A lysine on one helix of bacterial alkylmercury lyase marks the site for this 66-residue minibinder, offering a positive charge at the end of a long hydrocarbon stem. All structures here are predicted, and every effect on binding is a computational judgment of the modelled interface, with nothing measured.

Target sequence: MIEFQYFNDCPNASTTLNNLKTLIKKNVININEVKIVEIESPEDAAKLNFQGSPTILINGIDIYTGEIPDNTNFSCRYYLFDGKRTGIMSEEYIKLKYEEYKIKQK

Starting binder: SEEEEEENQFELLKLIFKDELEEKVKKKGEKFTEEILDKIVRKVLYRAIKNGEDVIEAMKLYLKED

Structure prediction before any mutation:
């Protein structure tokens, strides 16, 4: 189960969402494994241990940290990829993590 | 449940293909509305389920047709 979590005011969320959509269109990721969750309040963010927008969980595990979220950050999230600070998770990174976690479930 | 799974697919197909469907509808000189989006996606999803077809491929085929 892939869960894409976001809130509406983070412009990088739409770019990462488009990257996820592309993987679904290519049948790399099965559409039946995907859930999209909009975080609408600080209360919802706390309840879900939201890590900032956007966040992708695979089976409850944050694909960037490799850990189960245990705190809350109701803000626009940034990542460090190849020494560059970005709010975007690439299509290639999402695909890599999806395949990695799919193999580990076996 | 199968009904919950079907509704999740319906909403995701709308989200994933909205822009492409809008472009297709507008190229025909038609008005793009939420009702039109719903009708197209429901039709494609229903046909795909009935025929045991992949829903993503069914939507791609629809977009290629005139």
């Amino acid at each position: 189960m892939i869960e894409f979590q976001y809130f509406n005011d983070c412009p990088n969320a739409s770019t990462t969402l488009n990257n996820l959509k592309t993987l679904i269109k290519k049948n790399v990721i099965n559409i039946n494994e995907v859930k999209i969750v909009e975080i609408e309040s600080p209360e919802d963010a706390a309840k879900l241990n939201f890590q900032g927008s956007p966040t992708i969980l695979i089976n409850g595990i944050d694909i960037y940290t490799g850990e189960i979220p245990d705190n809350t950050n109701f803000s626009c999230r940034y990542y460090l990829f190849d020494g560059k600070r970005t709010g975007i998770m690439s299509e290639e990174y999402i695909k890599l993590k999806y395949e990695e976690y799919k193999i580990k479930q076996k | 449940s199968e009904e919950e799974e079907e509704e999740n697919q319906f909403e995701l197909l709308k989200l994933i293909f909205k822009d492409e469907l809008e472009e297709k509808v507008k190229k025909k000189g038609e008005k793009f509305t939420e009702e039109i989006l719903d009708k197209i996606v429901r039709k494609v999803l229903y046909r795909a389920i009935k025929n045991g077809e992949d829903v993503i491929e069914a939507m791609k085929l629809y977009l290629k047709e005139d």

That lysine is the target's Lys25. Around it lie Lys21, Ile24, Ile31 and Asn32 in helices, Asn27 in a loop, and Val34 and Ile36 in a strand. The binder meets them with its first and third helices and the loop leading into the third. Each variant mutates the working design, the best binder so far, and is compared with it.

## Variant 1: positions 54 and 56

D54N and I56V together strengthen the modelled interaction. In the binder's loop, Asn54 keeps the hydrogen bond that aspartate made to target Asn27. On the third helix, the smaller Val56 still rests against target Lys25 but trades Ile24 and Asn27 for Ile31. Valine may fit this nonpolar patch better, though removing the loop's charge could also contribute. Both mutations are carried forward.

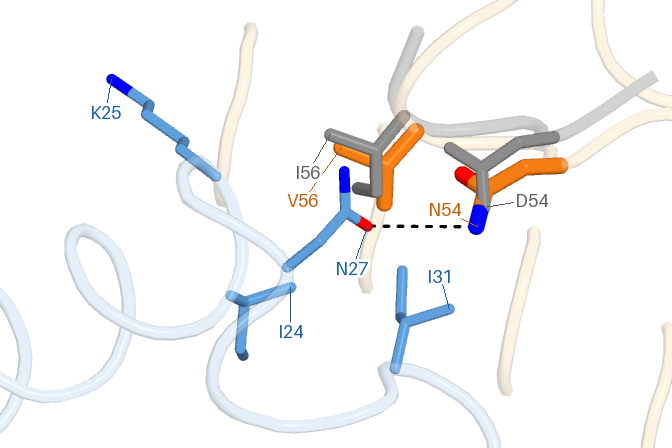
I56V and D54N beside target Ile24, Lys25, Asn27 and Ile31, with old side chains gray, new ones orange and target residues blue. In every panel, a dashed line is a polar contact in that particular model; some don't hold up in repeat predictions, and the text doesn't count them.

## Variant 2: positions 8, 12 and 16

With N8H, L12I and I16V, all on the first helix, the binder scores above the working design. Its Asn8 hydrogen-bonded to the backbone of target Val34; His8 also bonds to the Ile31 backbone and lies against Asn32. Binder Ile12 keeps Ile31 but loses Val34 and Ile36, while Val16 retains the contacts with Lys21, Ile24 and Lys25. Histidine's wider reach is a plausible, though not isolated, source of the gain. All three join the working design.

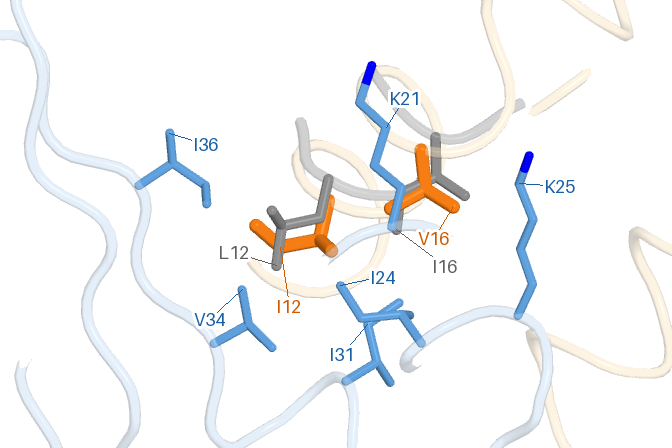
I16V and L12I with target Lys21, Ile24, Lys25, Ile31, Val34 and Ile36.

## Variant 3: positions 8 and 60

The pair H8T and K60L is computed to be unfavorable. Binder Thr8 only grazes target Val34, probably too short to make histidine's backbone hydrogen bonds. On the third helix, Leu60 cannot donate the bond that lysine gave to the target's Lys25 backbone. Either loss could explain the decline, and neither mutation is kept.

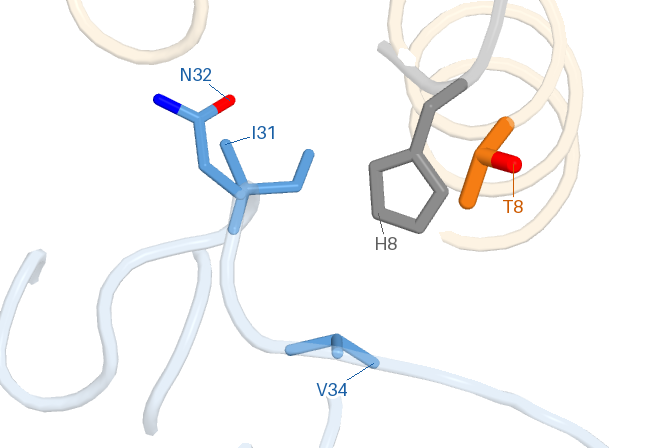
H8T near target Ile31, Asn32 and Val34.

## Variant 4: positions 15 and 20

The modelled interaction gets weaker with L15R and E20A. Binder Arg15 keeps a backbone hydrogen bond to target Lys21 and contact with Ile36, but no longer packs against that lysine. Ala20 gives up the glutamate's salt bridge to target Lys25. The lost charge pair is a likely cost, as is an arginine placed near a lysine. Both are set aside.

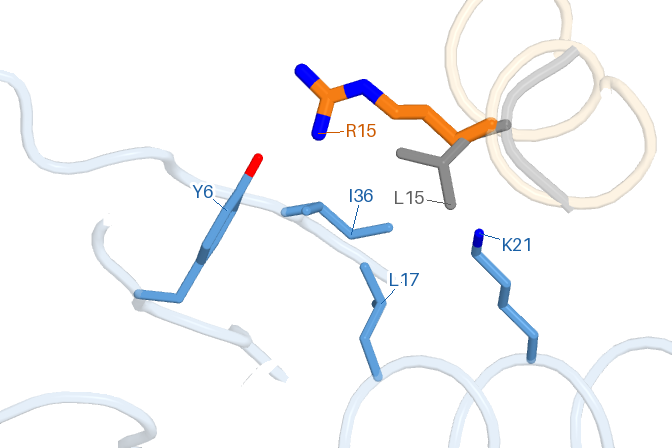
L15R among target Tyr6, Leu17, Lys21 and Ile36.

## Variant 5: positions 15 and 59

Combining L15I with M59V is computed to be favorable. Binder Ile15 holds the backbone bond to target Lys21 and the contact with Ile36, although leucine's packing against Lys21 disappears. Nearby, binder Ile12 regains Ile36, suggesting that the first helix settles better against the strand. Position 59 makes no lasting target contact before or after, so any contribution is presumably indirect. Both mutations are adopted.

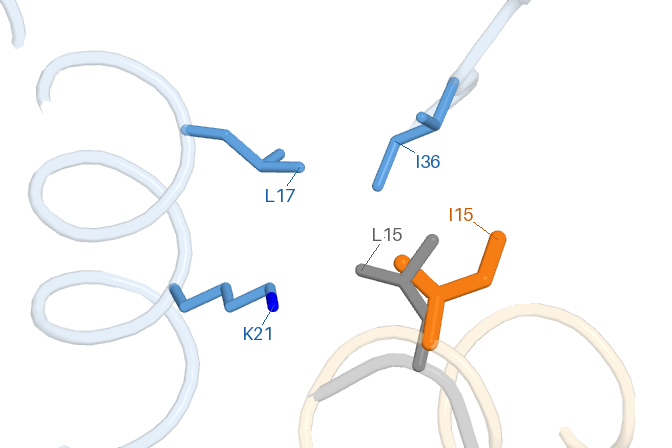
L15I beside target Leu17, Lys21 and Ile36.

## Variant 6: positions 9, 12 and 16

A variant carrying Q9L, I12L and V16N scores far below the working design. No reliable pose emerges, so the new contacts are unknown. Leucine cannot make binder Gln9's hydrogen bond to target Asn32, and asparagine puts a polar amide where Val16 met Ile24 and the lysine stems. These seem likelier causes than Leu12, which the starting binder accommodated.

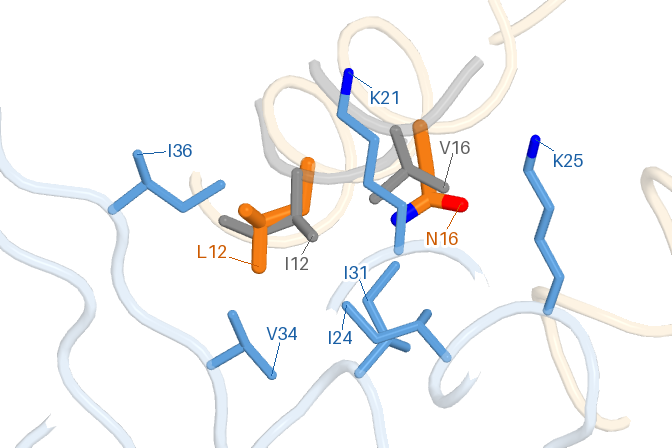
I12L and V16N with target Lys21, Ile24, Lys25, Ile31, Val34 and Ile36.

## Variant 7: positions 13 and 20

L13Y with E20K makes the modelled interaction much weaker, and the binder's placement becomes uncertain. Its Leu13 sat against target Ile31, where tyrosine may be too bulky. Lysine at binder position 20 would turn attraction to target Lys25 into repulsion.

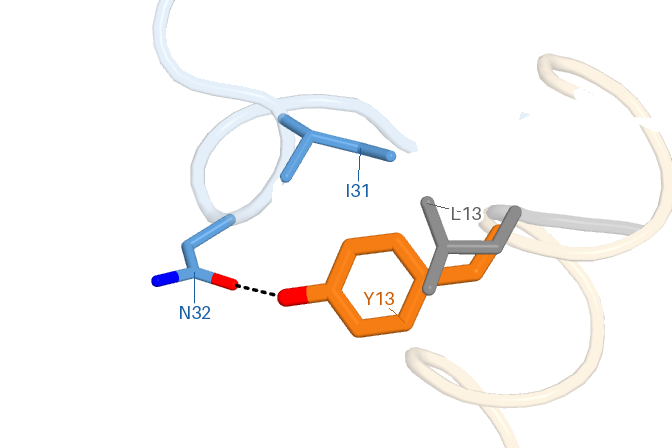
L13Y near target Ile31 and Asn32.

## Variant 8: positions 20 and 65

E20D and E65S leave the modelled interaction essentially unchanged. Binder Asp20 preserves the salt bridge to target Lys25, suggesting that charge matters more here than length. Position 65, in the binder's tail, has no steady contact either way. The working design keeps its glutamates.

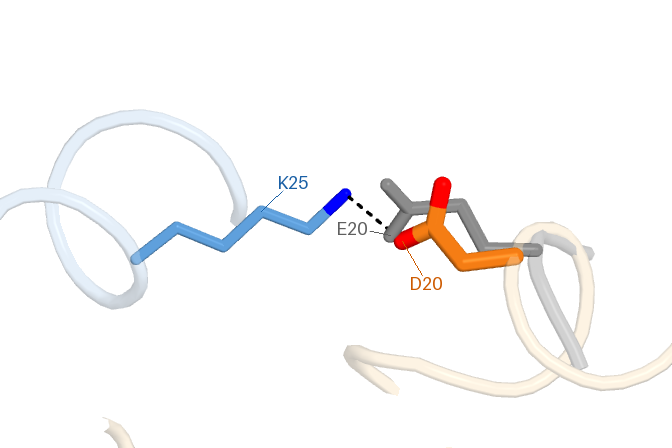
E20D beside target Lys25.

## Variant 9: positions 3 and 31

The computed effect of E3A and K31R is about neutral. Neither binder position, one early in the first helix and one in a loop, engages the target consistently before or after, which probably explains the indifference. Neither change is retained.

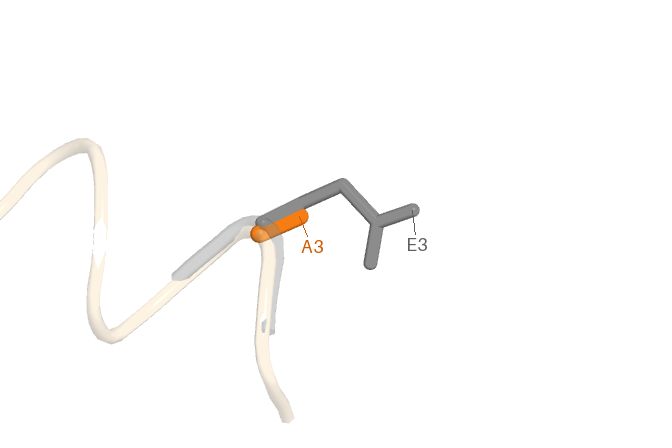
E3A, with no target residue close enough to draw.

## Variant 10: positions 5, 38 and 50

With E5M, D38S and K50A, the binder scores about level with the working design. Its Met5 leans on target Asn32, which glutamate only brushed, while positions 38 and 50 on the second helix remain without steady contacts. Nonpolar contact with this polar residue appears to add little, and the working design stands.

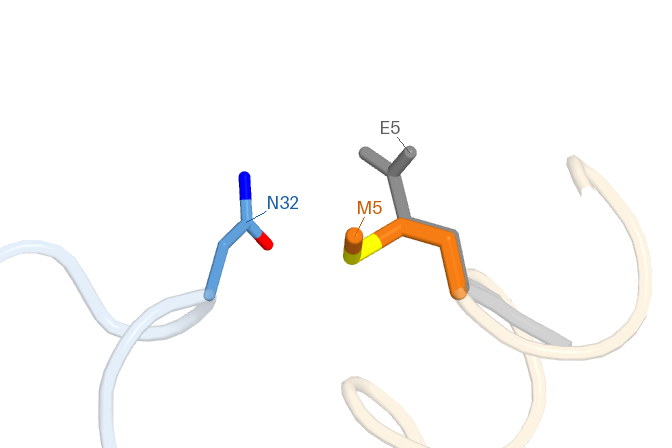
E5M next to target Asn32.

## Variant 11: positions 16 and 56

V16E plus V56Y is computed to be highly unfavorable, and the model cannot place the binder with confidence. Both binder valines packed against target Ile24 and Lys25. Despite the nearby lysines, glutamate may pay heavily for burying its charge, while tyrosine may overfill the space.

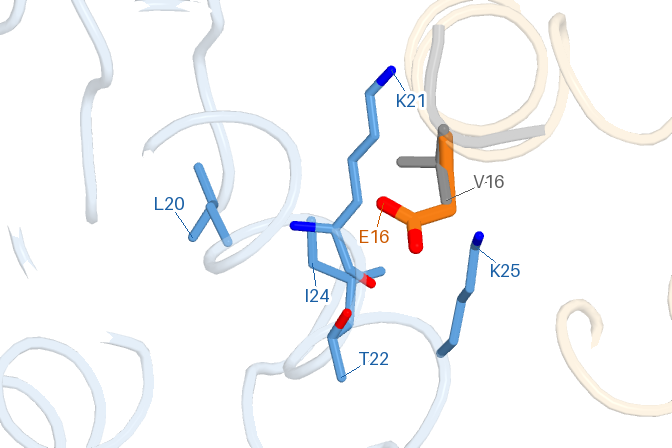
V16E laid onto the earlier design's pose, with target Leu20, Lys21, Thr22, Ile24 and Lys25.

## Variant 12: positions 20 and 56

The modelled interaction weakens sharply under E20Q and V56F, leaving no trustworthy pose. Binder Gln20 lacks the charge to pair with target Lys25. Since the variant with Ala20 also lacked it yet stayed docked, crowding of target Ile24 and Ile31 by the phenylalanine is a reasonable suspect.

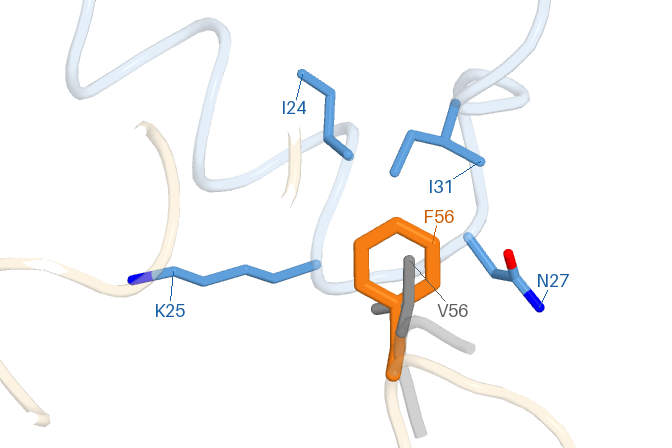
V56F with target Ile24, Lys25, Asn27 and Ile31.

## Variant 13: positions 9 and 20

Together, Q9L and E20R score below the working design. Binder Leu9 replaces the hydrogen bond to target Asn32 with packing against Ile31 and Asn32, and neighboring His8 loses its Ile31 backbone bond and Asn32 contact. Binder Arg20 scarcely reaches Lys25 and cannot form the salt bridge. The added packing apparently fails to repay these losses.

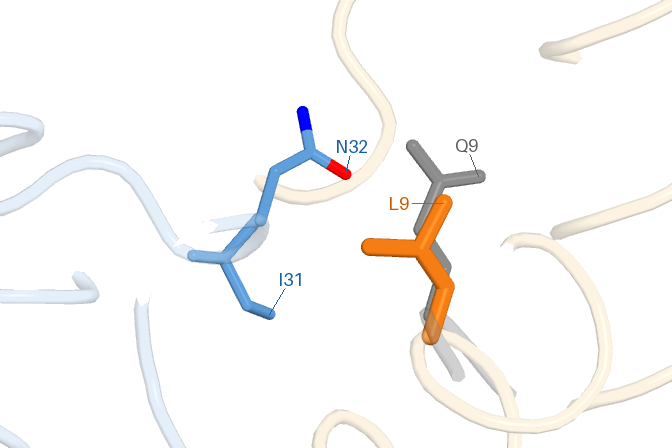
Q9L beside target Ile31 and Asn32.

## Variant 14: positions 8, 9 and 56

H8N, Q9H and V56L make a strongly unfavorable set in the computation. Binder Asn8 keeps only the bond to the target's Val34 backbone, while His9 still bonds to Asn32. Leu56 leaves target Ile24, Lys25 and Ile31 for Asn27, and the binder's Asn54 and Glu57 lose their hydrogen bonds to that asparagine. Leucine's shape may dislodge this end of the interface.

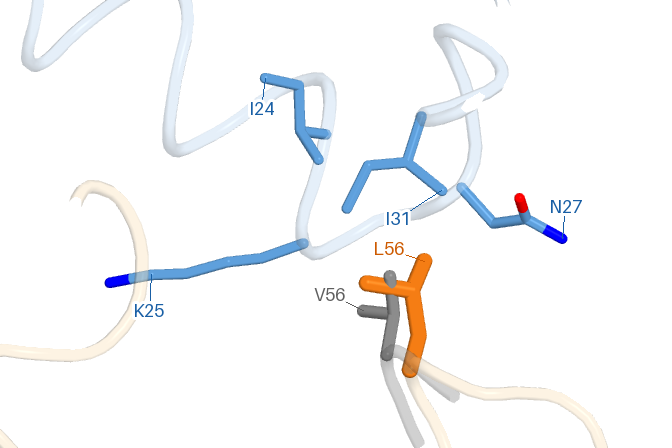
V56L with target Ile24, Lys25, Asn27 and Ile31.

## Variant 15: positions 9 and 57

Introducing Q9K and E57L weakens the modelled interaction. Binder Gln9 and Glu57 hydrogen-bonded to target Asn32 and Asn27, respectively, and their replacements make only glancing contact. Each asparagine seems to prefer a well-placed polar partner, though the two costs cannot be separated.

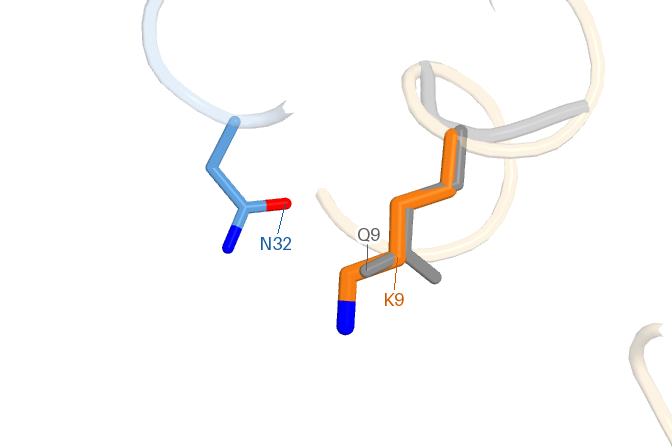
Q9K near target Asn32.

## Variant 16: positions 8 and 56

H8F paired with V56I scores below the working design. Binder Phe8 packs against target Asn32 and Val34, but its ring has no nitrogen to hydrogen-bond with the backbone. Ile56 keeps target Lys25 while losing Ile24 and Ile31. Both the missing bonds and a poorer fit may contribute.

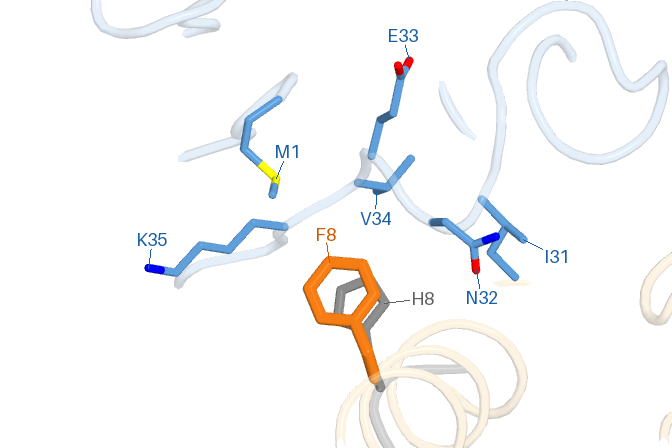
H8F near target Ile31, Asn32, Glu33 and Val34.

## Variant 17: positions 5, 54 and 56

With E5S, N54T and V56T, the modelled interaction becomes far weaker. Binder Ser5 loses a marginal contact with target Asn32, Thr54 loses the Asn27 hydrogen bond, and His8 lets go of Ile31 and Asn32. Thr56 only skims the patch that valine occupied. Their shapes are similar, so threonine's hydroxyl may be unwelcome against the target's isoleucines.

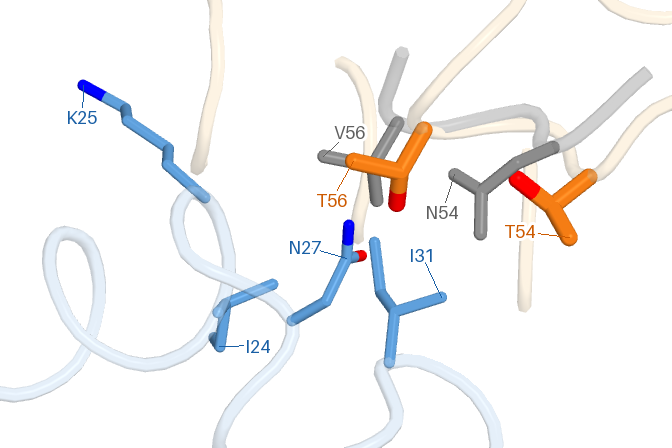
V56T and N54T with target Ile24, Lys25, Asn27 and Ile31.

## Variant 18: positions 16 and 56

A binder with V16Y and V56L scores well below the working design, by a large margin, and has no dependable pose. Both mutations enlarge valines that lay against target Ile24 and Lys25, so crowding is a plausible explanation.

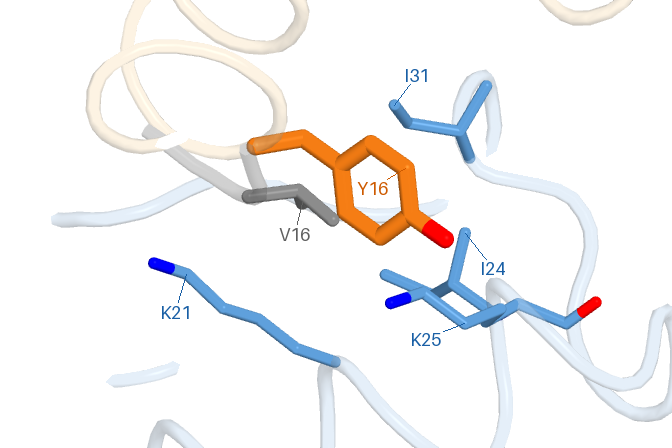
V16Y with target Lys21, Ile24, Lys25 and Ile31.

## What the predictions favor

The best design is variant 5, carrying N8H, L12I, L15I, I16V, D54N, I56V and M59V. It scores far above the starting binder, with a confidently predicted interface.

Final binder: SEEEEEEHQFEILKIVFKDELEEKVKKKGEKFTEEILDKIVRKVLYRAIKNGENVVEAVKLYLKED

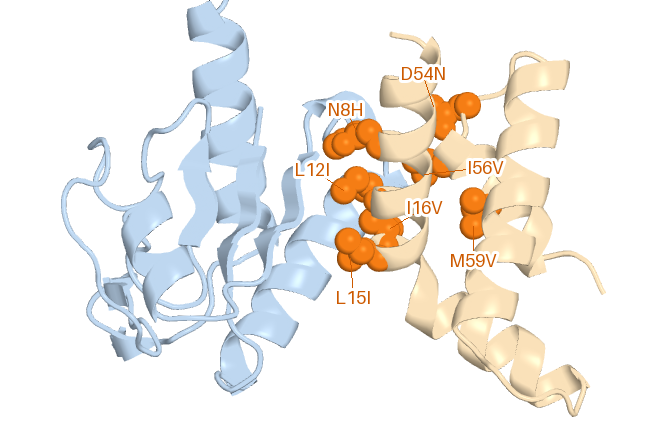
The final complex, with the target pale blue, the binder pale orange and side chains that differ from the start as orange spheres.

The predictions favor compact, nonpolar side chains at the center: binder Val16 and Val56 against target Ile24 and Lys25, Ile12 and Leu13 against Ile31, and Ile15 against Ile36. Target Lys25 also takes packing from binder Phe17, a backbone hydrogen bond from Lys60, and a salt bridge from glutamate or aspartate at position 20.

At the edges, they favor hydrogen-bonding partners: binder His8 for the target's Ile31 and Val34 backbone, Gln9 for Asn32, and Asn54 and Glu57 for Asn27.

They argue against bulky or polar residues at binder positions 16 and 56, a neutral or positive residue at 20, and trading edge hydrogen bonds for nonpolar contact. Because every variant combines mutations, these preferences are inferred from recurring patterns.